Researcher: An arginine on one helix of this target, a bacterial stress protein, has several side chains of the starting antibody Fv gathered around it. Numbering is sequential along each chain.

The target: MFRHIVLLAWTADATAEQKADAAAQLAKLPGAIPEIRHYEIGVDAGVNEGNHDLAVVADFDDVDGYLVYRDHPAHLAVITDYLKPILATRAAVQHQL

The starting Fv: VH: EVQLVESGGGLVQPGGSLKLSCAASGFTFSDSYMNWVRQAPGKGLEWVARILADFFSYDTYYADSVKDRFTISRDDSKNTAYLQMNNLKTEDTAVYYCARQALDEPHGLDYWGQGTLVTVSS VL: QTVVTQEPSLTVSPGGTVTLTCGSSTGAITYLNLVNWVQQKPGQAPRGLIGSTSNRFSGTPARFSGSLLGGKAALTLSGVQPEDEAEYYCLLLYPYIVVFGGGTKLTVL

The predicted pose of the binder on its target:
Amino acid sequence: MFRHIVLLAWTADATAEQKADAAAQLAKLPGAIPEIRHYEIGVDAGVNEGNHDLAVVADFDDVDGYLVYRDHPAHLAVITDYLKPILATRAAVQHQL
Amino acid sequence: EVQLVESGGGLVQPGGSLKLSCAASGFTFSDSYMNWVRQAPGKGLEWVARILADFFSYDTYYADSVKDRFTISRDDSKNTAYLQMNNLKTEDTAVYYCARQALDEPHGLDYWGQGTLVTVSS
Amino acid sequence: QTVVTQEPSLTVSPGGTVTLTCGSSTGAITYLNLVNWVQQKPGQAPRGLIGSTSNRFSGTPARFSGSLLGGKAALTLSGVQPEDEAEYYCLLLYPYIVVFGGGTKLTVL
Repeated sequence: MFRHIVLLAWTADATAEQKADAAAQLAKLPGAIPEIRHYEIGVDAGVNEGNHDLAVVADFDDVDGYLVYRDHPAHLAVITDYLKPILATRAAVQHQL
Repeated sequence: EVQLVESGGGLVQPGGSLKLSCAASGFTFSDSYMNWVRQAPGKGLEWVARILADFFSYDTYYADSVKDRFTISRDDSKNTAYLQMNNLKTEDTAVYYCARQALDEPHGLDYWGQGTLVTVSS
Repeated sequence: QTVVTQEPSLTVSPGGTVTLTCGSSTGAITYLNLVNWVQQKPGQAPRGLIGSTSNRFSGTPARFSGSLLGGKAALTLSGVQPEDEAEYYCLLLYPYIVVFGGGTKLTVL
């Protein structure tokens, strides 16, 4: 099992609606991309200043499953239409389970 | 109008180096993956390298035949992709094309440049 | 070492219908391979015709159609015109690499 973890931070001018739309569109991806075995999205709880705003955890059978997801049209559309317009920073880590 | 214009080709001796450029216009360059594809005289098309978009940290992939000798790069502020070619061999002689990889539907290598000729000979 | 195989040459009469095929040494081609078809006329740069296996890029004439057929990718030209005389390449978009076929020379007689 291969785990992909992404942390996203939004720009200061991102609206609450834009942030909610980004999370909602990401949440639709498991329905469109069968290679996703497990998928979690978490909005930061706001406990510590300086945290990122959104976490995405996606699990695949292997690296090849992740690479299908990375280049999948549904995923790329969410990036272009909902993430890039409000994205300040992105960090990622990937590991075997 | 989408345009890709390659430059930097020429004659070089084996073991030499060249840097190719691909100037892009007419689309949002930072949203695209970019590829280099070559064609030896009288031969078919051979993929050389790909560079991903900024969102994916500009990750790069290479054909085995060029790995560790060629480096693909991009400068999104100049709408330009590059191919640094080191330790050139006679089998690297080809016309080199850059191609845009469209990421929306349809996916693929939709627009190609005119090509630039690289000749590696003594 | 994936090898992508195409017919070396095919001939068709003007107005006729021809199907070019594209097979992979590693197994059946699927929609996940994101097959492209590329046209190269003599002395010219390549031009993308079909992406995502079956979808025409902008400017591709409607007489070109892409499909899957019996574990292979297929490019069908219906109502072939003299200007369709060209070399046609298929390619598979793998996660790490791109693999071109050897090309099919289409002659229109």

Modeller: Every verdict on binding here comes from a computed assessment of a predicted structure, with nothing measured.

Researcher: The first mutant has isoleucine in place of heavy-chain Ser30, which grazes target Lys84, and aspartate in place of heavy-chain Glu105, which rests against target Pro73. Tighter or looser binding?

Modeller: Looser, by prediction, so the start remains the parent. No reliable bound arrangement emerges. The shorter aspartate may fail to reach the proline, but either mutation could be responsible.

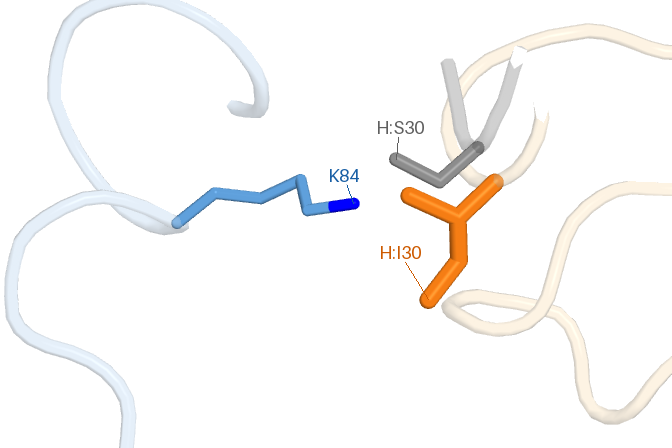
Isoleucine (orange) in place of heavy-chain Ser30 (gray), with target Lys84 (blue). The close-ups each come from a single predicted structure, whose polar contacts are dashed; some don't hold up in repeat predictions, and the text doesn't count them.

Researcher: Heavy-chain Leu52, in CDR-H2, lies against that arginine, target Arg70. How does tryptophan in its place alter recognition?

Modeller: Predicted recognition worsens sharply, and the mutant cannot be placed with confidence. The large indole probably crowds the space around the arginine.

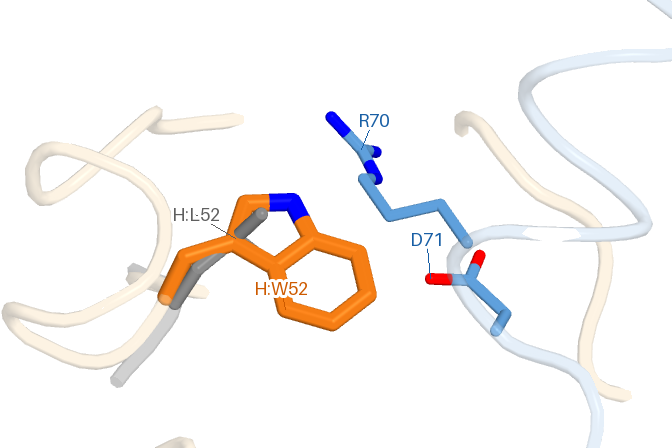
Tryptophan in place of heavy-chain Leu52, with target Arg70 and Asp71.

Researcher: Light-chain Pro95, in CDR-L3, contacts target Leu67. With serine in its place, is the mutant a tighter or looser binder than the parent?

Modeller: It is modelled as looser, with uncertain contacts. Serine gives up a nonpolar ring that also restrains the backbone, and both features may matter.

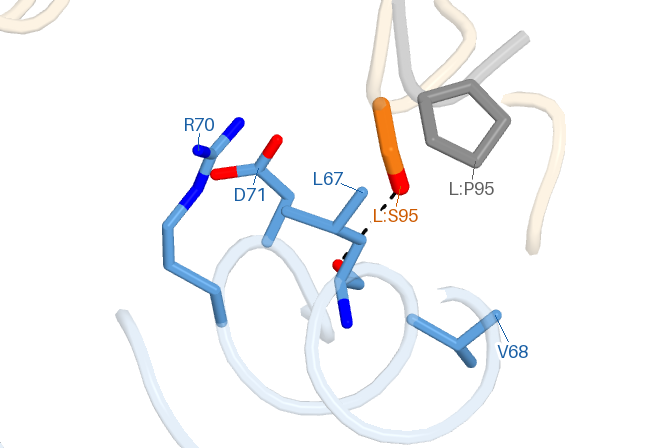
Serine in place of light-chain Pro95, with target Leu67, Val68, Arg70 and Asp71.

Researcher: Take tyrosine in place of heavy-chain Ser30, beside target Lys84, with histidine in place of heavy-chain Tyr33, which leans on target Asp71 and hydrogen-bonds to it. Tighter or looser?

Modeller: Looser is the prediction, with no dependable structure. Histidine may be too short to keep that hydrogen bond, though the added bulk at heavy-chain position 30 could also hurt.

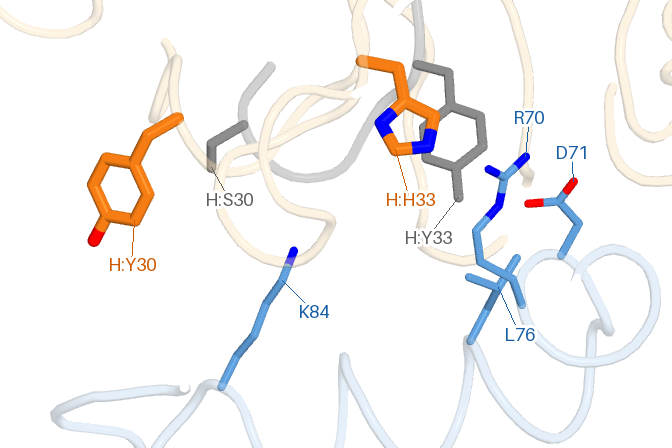
Histidine in place of heavy-chain Tyr33 and tyrosine in place of heavy-chain Ser30, with target Arg70, Asp71, Leu76 and Lys84.

Researcher: Heavy-chain Phe55 nestles among target Ile79, Leu83, Leu87 and Arg90, with a backbone hydrogen bond to the last. How does lysine in its place alter recognition?

Modeller: Computed recognition worsens, and the binding geometry is unresolved. This mostly hydrophobic patch probably suits an aromatic ring better than a charge that needs water around it.

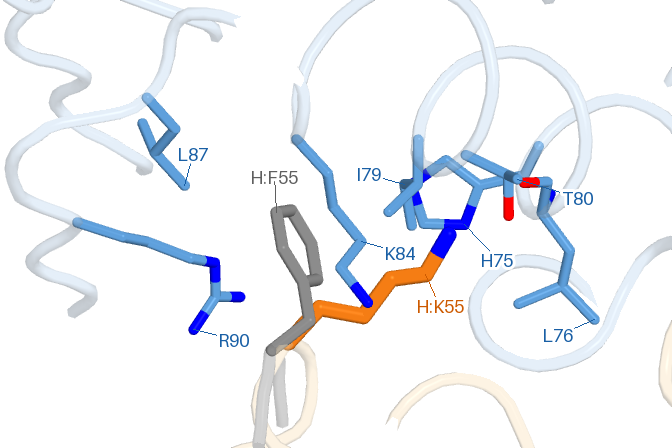
Lysine in place of heavy-chain Phe55, overlaid on the parent's pose, with target residues including Ile79, Leu87 and Arg90.

Researcher: Relative to the parent, how does arginine in place of heavy-chain Glu105, the neighbour of target Pro73, fare?

Modeller: It is expected to bind more loosely. There is no trustworthy complex to inspect, so reversed charge and extra length both remain possible causes.

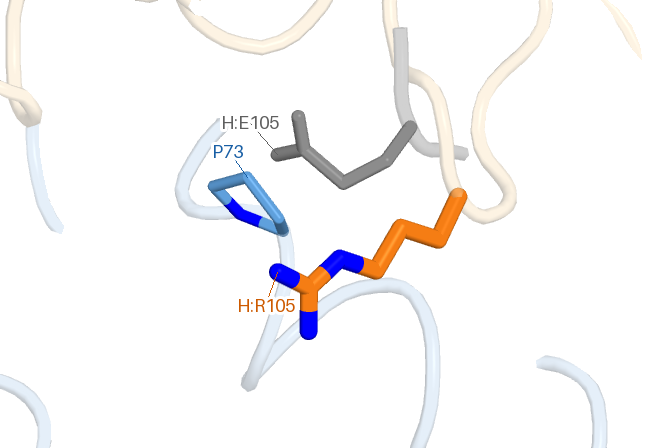
Arginine in place of heavy-chain Glu105, with target Pro73.

Researcher: Consider phenylalanine in place of heavy-chain His107, which touches target Asp71, plus tyrosine in place of light-chain Leu34, which has no consistent contact. Tighter or looser?

Modeller: Tighter, by prediction, and this mutant becomes the parent. The phenylalanine sits against target Pro73 and Leu76, while the tyrosine brushes target Asp71, His72 and Pro73. Backbone hydrogen bonds appear between heavy-chain Ser30 and target Lys84, and between light-chain Pro95 and target Arg70. Heavy-chain Tyr33 keeps only its hydrogen bond to target Asp71. Better coverage of nonpolar surface may explain the gain, but neither mutation can be credited alone.

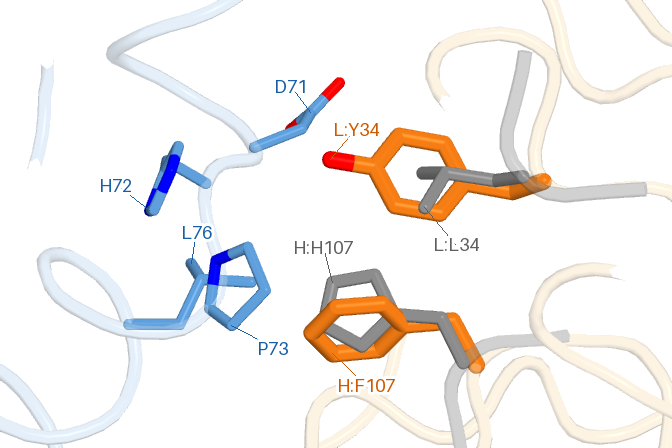
Phenylalanine in place of heavy-chain His107 and tyrosine in place of light-chain Leu34, with target Asp71, His72, Pro73 and Leu76.

Researcher: Light-chain Pro95 now engages both target Leu67 and Arg70. What does tyrosine in its place do to recognition?

Modeller: Modelled recognition becomes much worse, with no clear placement on the target. Since a small side chain and a large one both lose here, proline's hold on the loop's shape may be what counts.

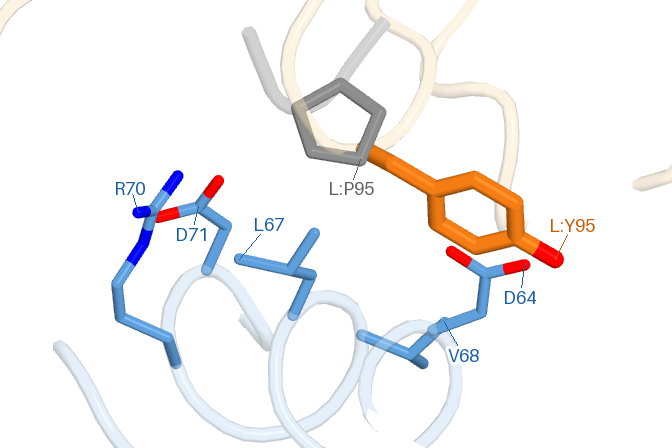
Tyrosine in place of light-chain Pro95, with target residues including Asp64, Leu67 and Arg70.

Researcher: Another mutant has aspartate in place of heavy-chain Ser30, with its backbone bond to target Lys84, and leucine in place of light-chain Tyr96, which has no stable contact in this parent. Is it the tighter or looser binder?

Modeller: The tighter, as computed, and both mutations carry forward. The aspartate keeps the backbone bond and adds a salt bridge to target Lys84, while the leucine meets target Leu67. Charge pairing, hydrophobic contact or both could be helping.

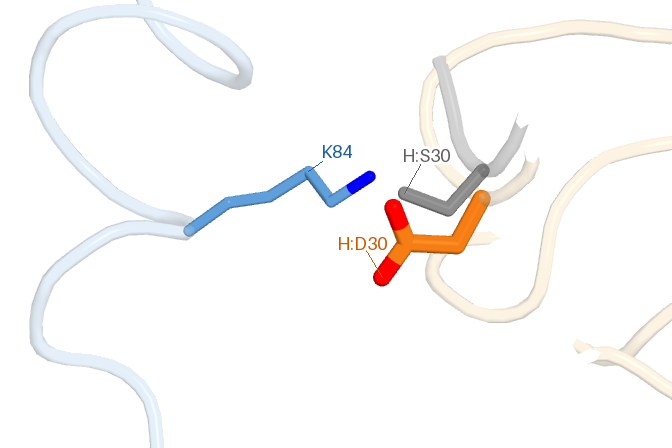
Aspartate in place of heavy-chain Ser30, with target Lys84.

Researcher: Heavy-chain Ala53 makes no lasting contact with the target. Tighter or looser with isoleucine in its place?

Modeller: Predicted binding is tighter, giving a new parent. Isoleucine makes no lasting contact either, although heavy-chain Asp31 now touches target Thr80. The contacts offer no direct explanation; the larger side chain may settle the neighbouring loops.

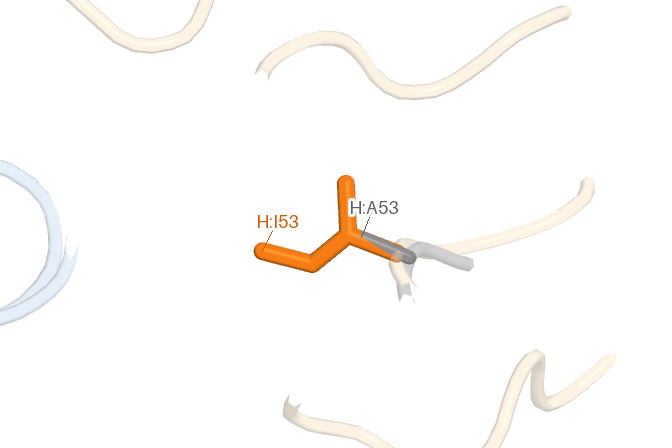
Isoleucine in place of heavy-chain Ala53, with no target residue near enough to draw.

Researcher: How does recognition change with lysine in place of heavy-chain Tyr33, hydrogen-bonded to target Asp71, and leucine in place of light-chain Tyr34, now resting on target Pro73?

Modeller: It worsens greatly in the prediction, and no convincing complex forms. Lysine might seem a natural partner for aspartate, but this mutant loses two aromatic side chains at the interface, and either loss could be costly.

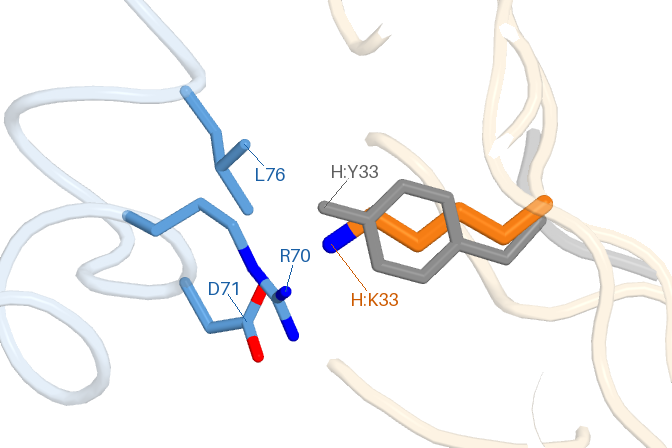
Lysine in place of heavy-chain Tyr33, overlaid on the parent's pose, with target Arg70, Asp71 and Leu76.

Researcher: Heavy-chain Asp31 touches target Thr80 and forms a salt bridge with target Lys84. Tighter or looser with asparagine in its place?

Modeller: Tighter, as modelled, so the parent takes on this mutation. Asparagine keeps the threonine contact and hydrogen-bonds to the lysine. With heavy-chain Asp30 next door, a neutral amide may ease repulsion between adjacent acids and cost less to remove from water.

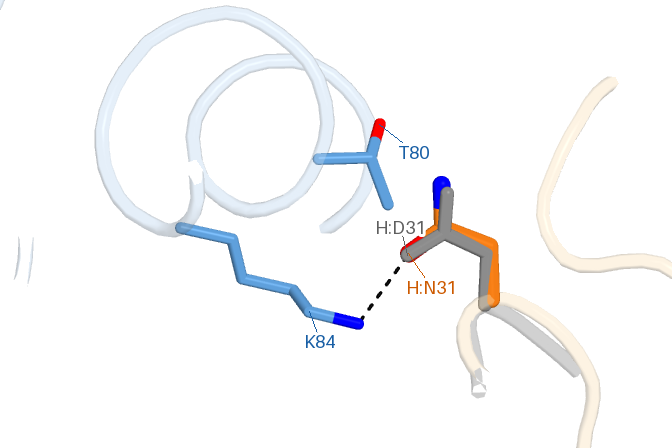
Asparagine in place of heavy-chain Asp31, with target Thr80 and Lys84.

Researcher: Light-chain Pro95 still contacts target Leu67 and Arg70. Against the parent, does glutamate in its place make a tighter or looser binder?

Modeller: A far looser one, by prediction. Glutamate loses both contacts and lies against target Asp64, where the like charges probably repel. Heavy-chain Glu105 also parts from target Pro73.

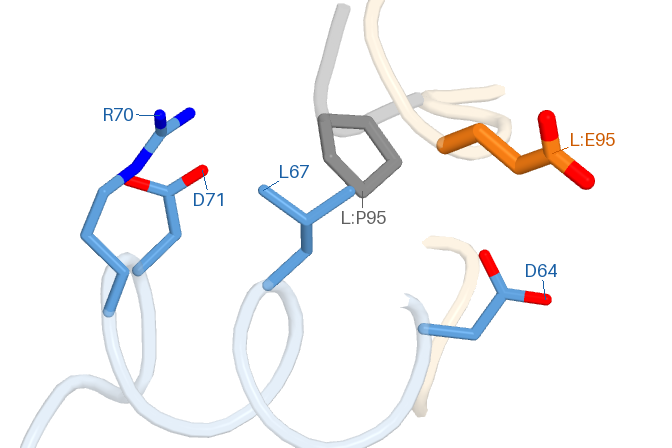
Glutamate in place of light-chain Pro95, with target Asp64, Leu67, Arg70 and Asp71.

Researcher: What about tyrosine in place of heavy-chain Phe107, which covers target Pro73 and Leu76, with leucine in place of light-chain Tyr34, which shares that proline? Tighter or looser?

Modeller: Computed binding is much looser. The new tyrosine keeps only the proline contact, and the leucine has no regular partner. Heavy-chain Glu105 leaves target Pro73, light-chain Leu32 leaves target Val68, and heavy-chain Arg50 moves away from the like charge of target Arg70. The added hydroxyl, the lost ring or both may shift the interface.

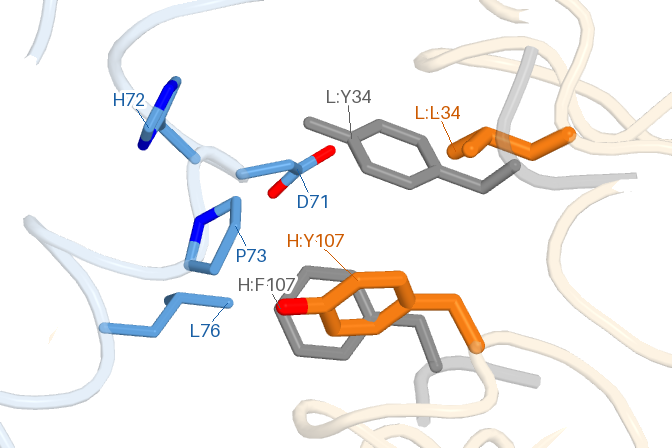
Tyrosine in place of heavy-chain Phe107 and leucine in place of light-chain Tyr34, with target Asp71, His72, Pro73 and Leu76.

Researcher: How is recognition altered by aspartate in place of heavy-chain Asn31, which contacts target Thr80 and Lys84, together with glutamate in place of heavy-chain Gln101, which has no persistent contact?

Modeller: Predicted recognition is far worse, so the parent stays. The salt bridge to target Lys84 returns, the new glutamate finds no steady partner, and heavy-chain Glu105 loses target Pro73. Undoing the favorable asparagine probably explains part of the drop, and extra charge in CDR-H3 may add to it.

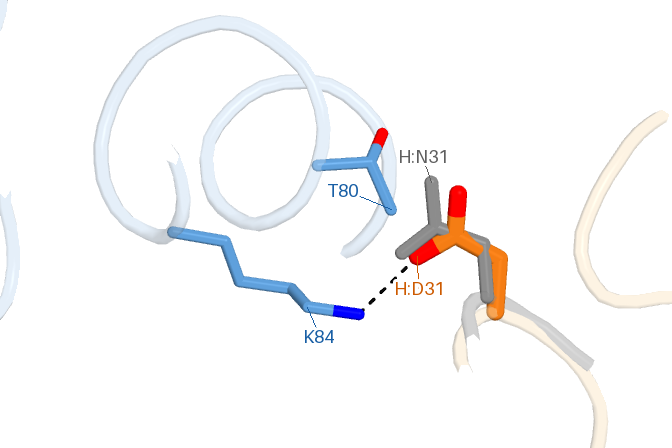
Aspartate in place of heavy-chain Asn31, with target Thr80 and Lys84.

Researcher: Which design is best overall?

Modeller: The one carrying heavy-chain Asp30, Asn31, Ile53 and Phe107 with light-chain Tyr34 and Leu96. It is predicted to bind far better than the start, with a confidently modelled interface.

Its sequence: VH: EVQLVESGGGLVQPGGSLKLSCAASGFTFDNSYMNWVRQAPGKGLEWVARILIDFFSYDTYYADSVKDRFTISRDDSKNTAYLQMNNLKTEDTAVYYCARQALDEPFGLDYWGQGTLVTVSS VL: QTVVTQEPSLTVSPGGTVTLTCGSSTGAITYLNYVNWVQQKPGQAPRGLIGSTSNRFSGTPARFSGSLLGGKAALTLSGVQPEDEAEYYCLLLYPLIVVFGGGTKLTVL

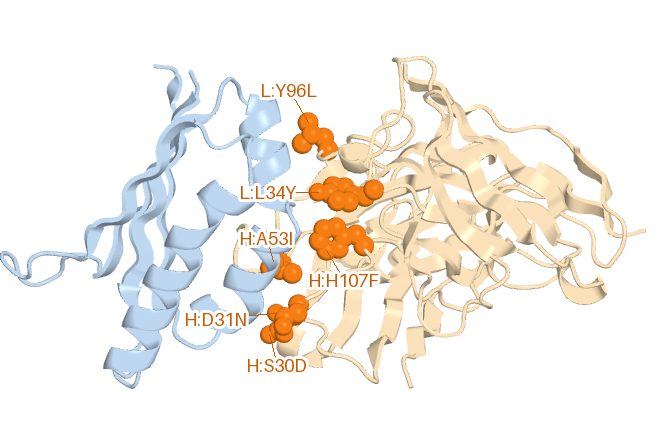
The final complex, with the target pale blue, the binder pale orange and side chains that differ from the start as orange spheres.

Researcher: So what does this target want from a binder?

Modeller: The predictions favor nonpolar and aromatic cover along its helices. Heavy-chain Phe55 and Phe56 meet the patch around target Ile79, heavy-chain Leu103 and Phe107 share target Leu76, and light-chain Tyr34 and heavy-chain Glu105 rest on target Pro73. Light-chain Pro95 and Leu96 cover target Leu67, with proline preferred over every replacement tried.

Hydrogen bonds complete the site: heavy-chain Tyr33 to target Asp71, heavy-chain Tyr61 to target Arg70, and heavy-chain Asp30 and Asn31 to target Lys84. That lysine ends up without a salt bridge, and an acid beside an amide fares better there than two acids. Behind the interface, isoleucine beats alanine at heavy-chain position 53.

The predictions argue against tryptophan's bulk at heavy-chain position 52, positive side chains at heavy-chain positions 55 and 105, and an acid facing target Asp64. They also favor keeping heavy-chain Tyr33, heavy-chain Phe107 and light-chain Tyr34, though that evidence comes only from paired mutations.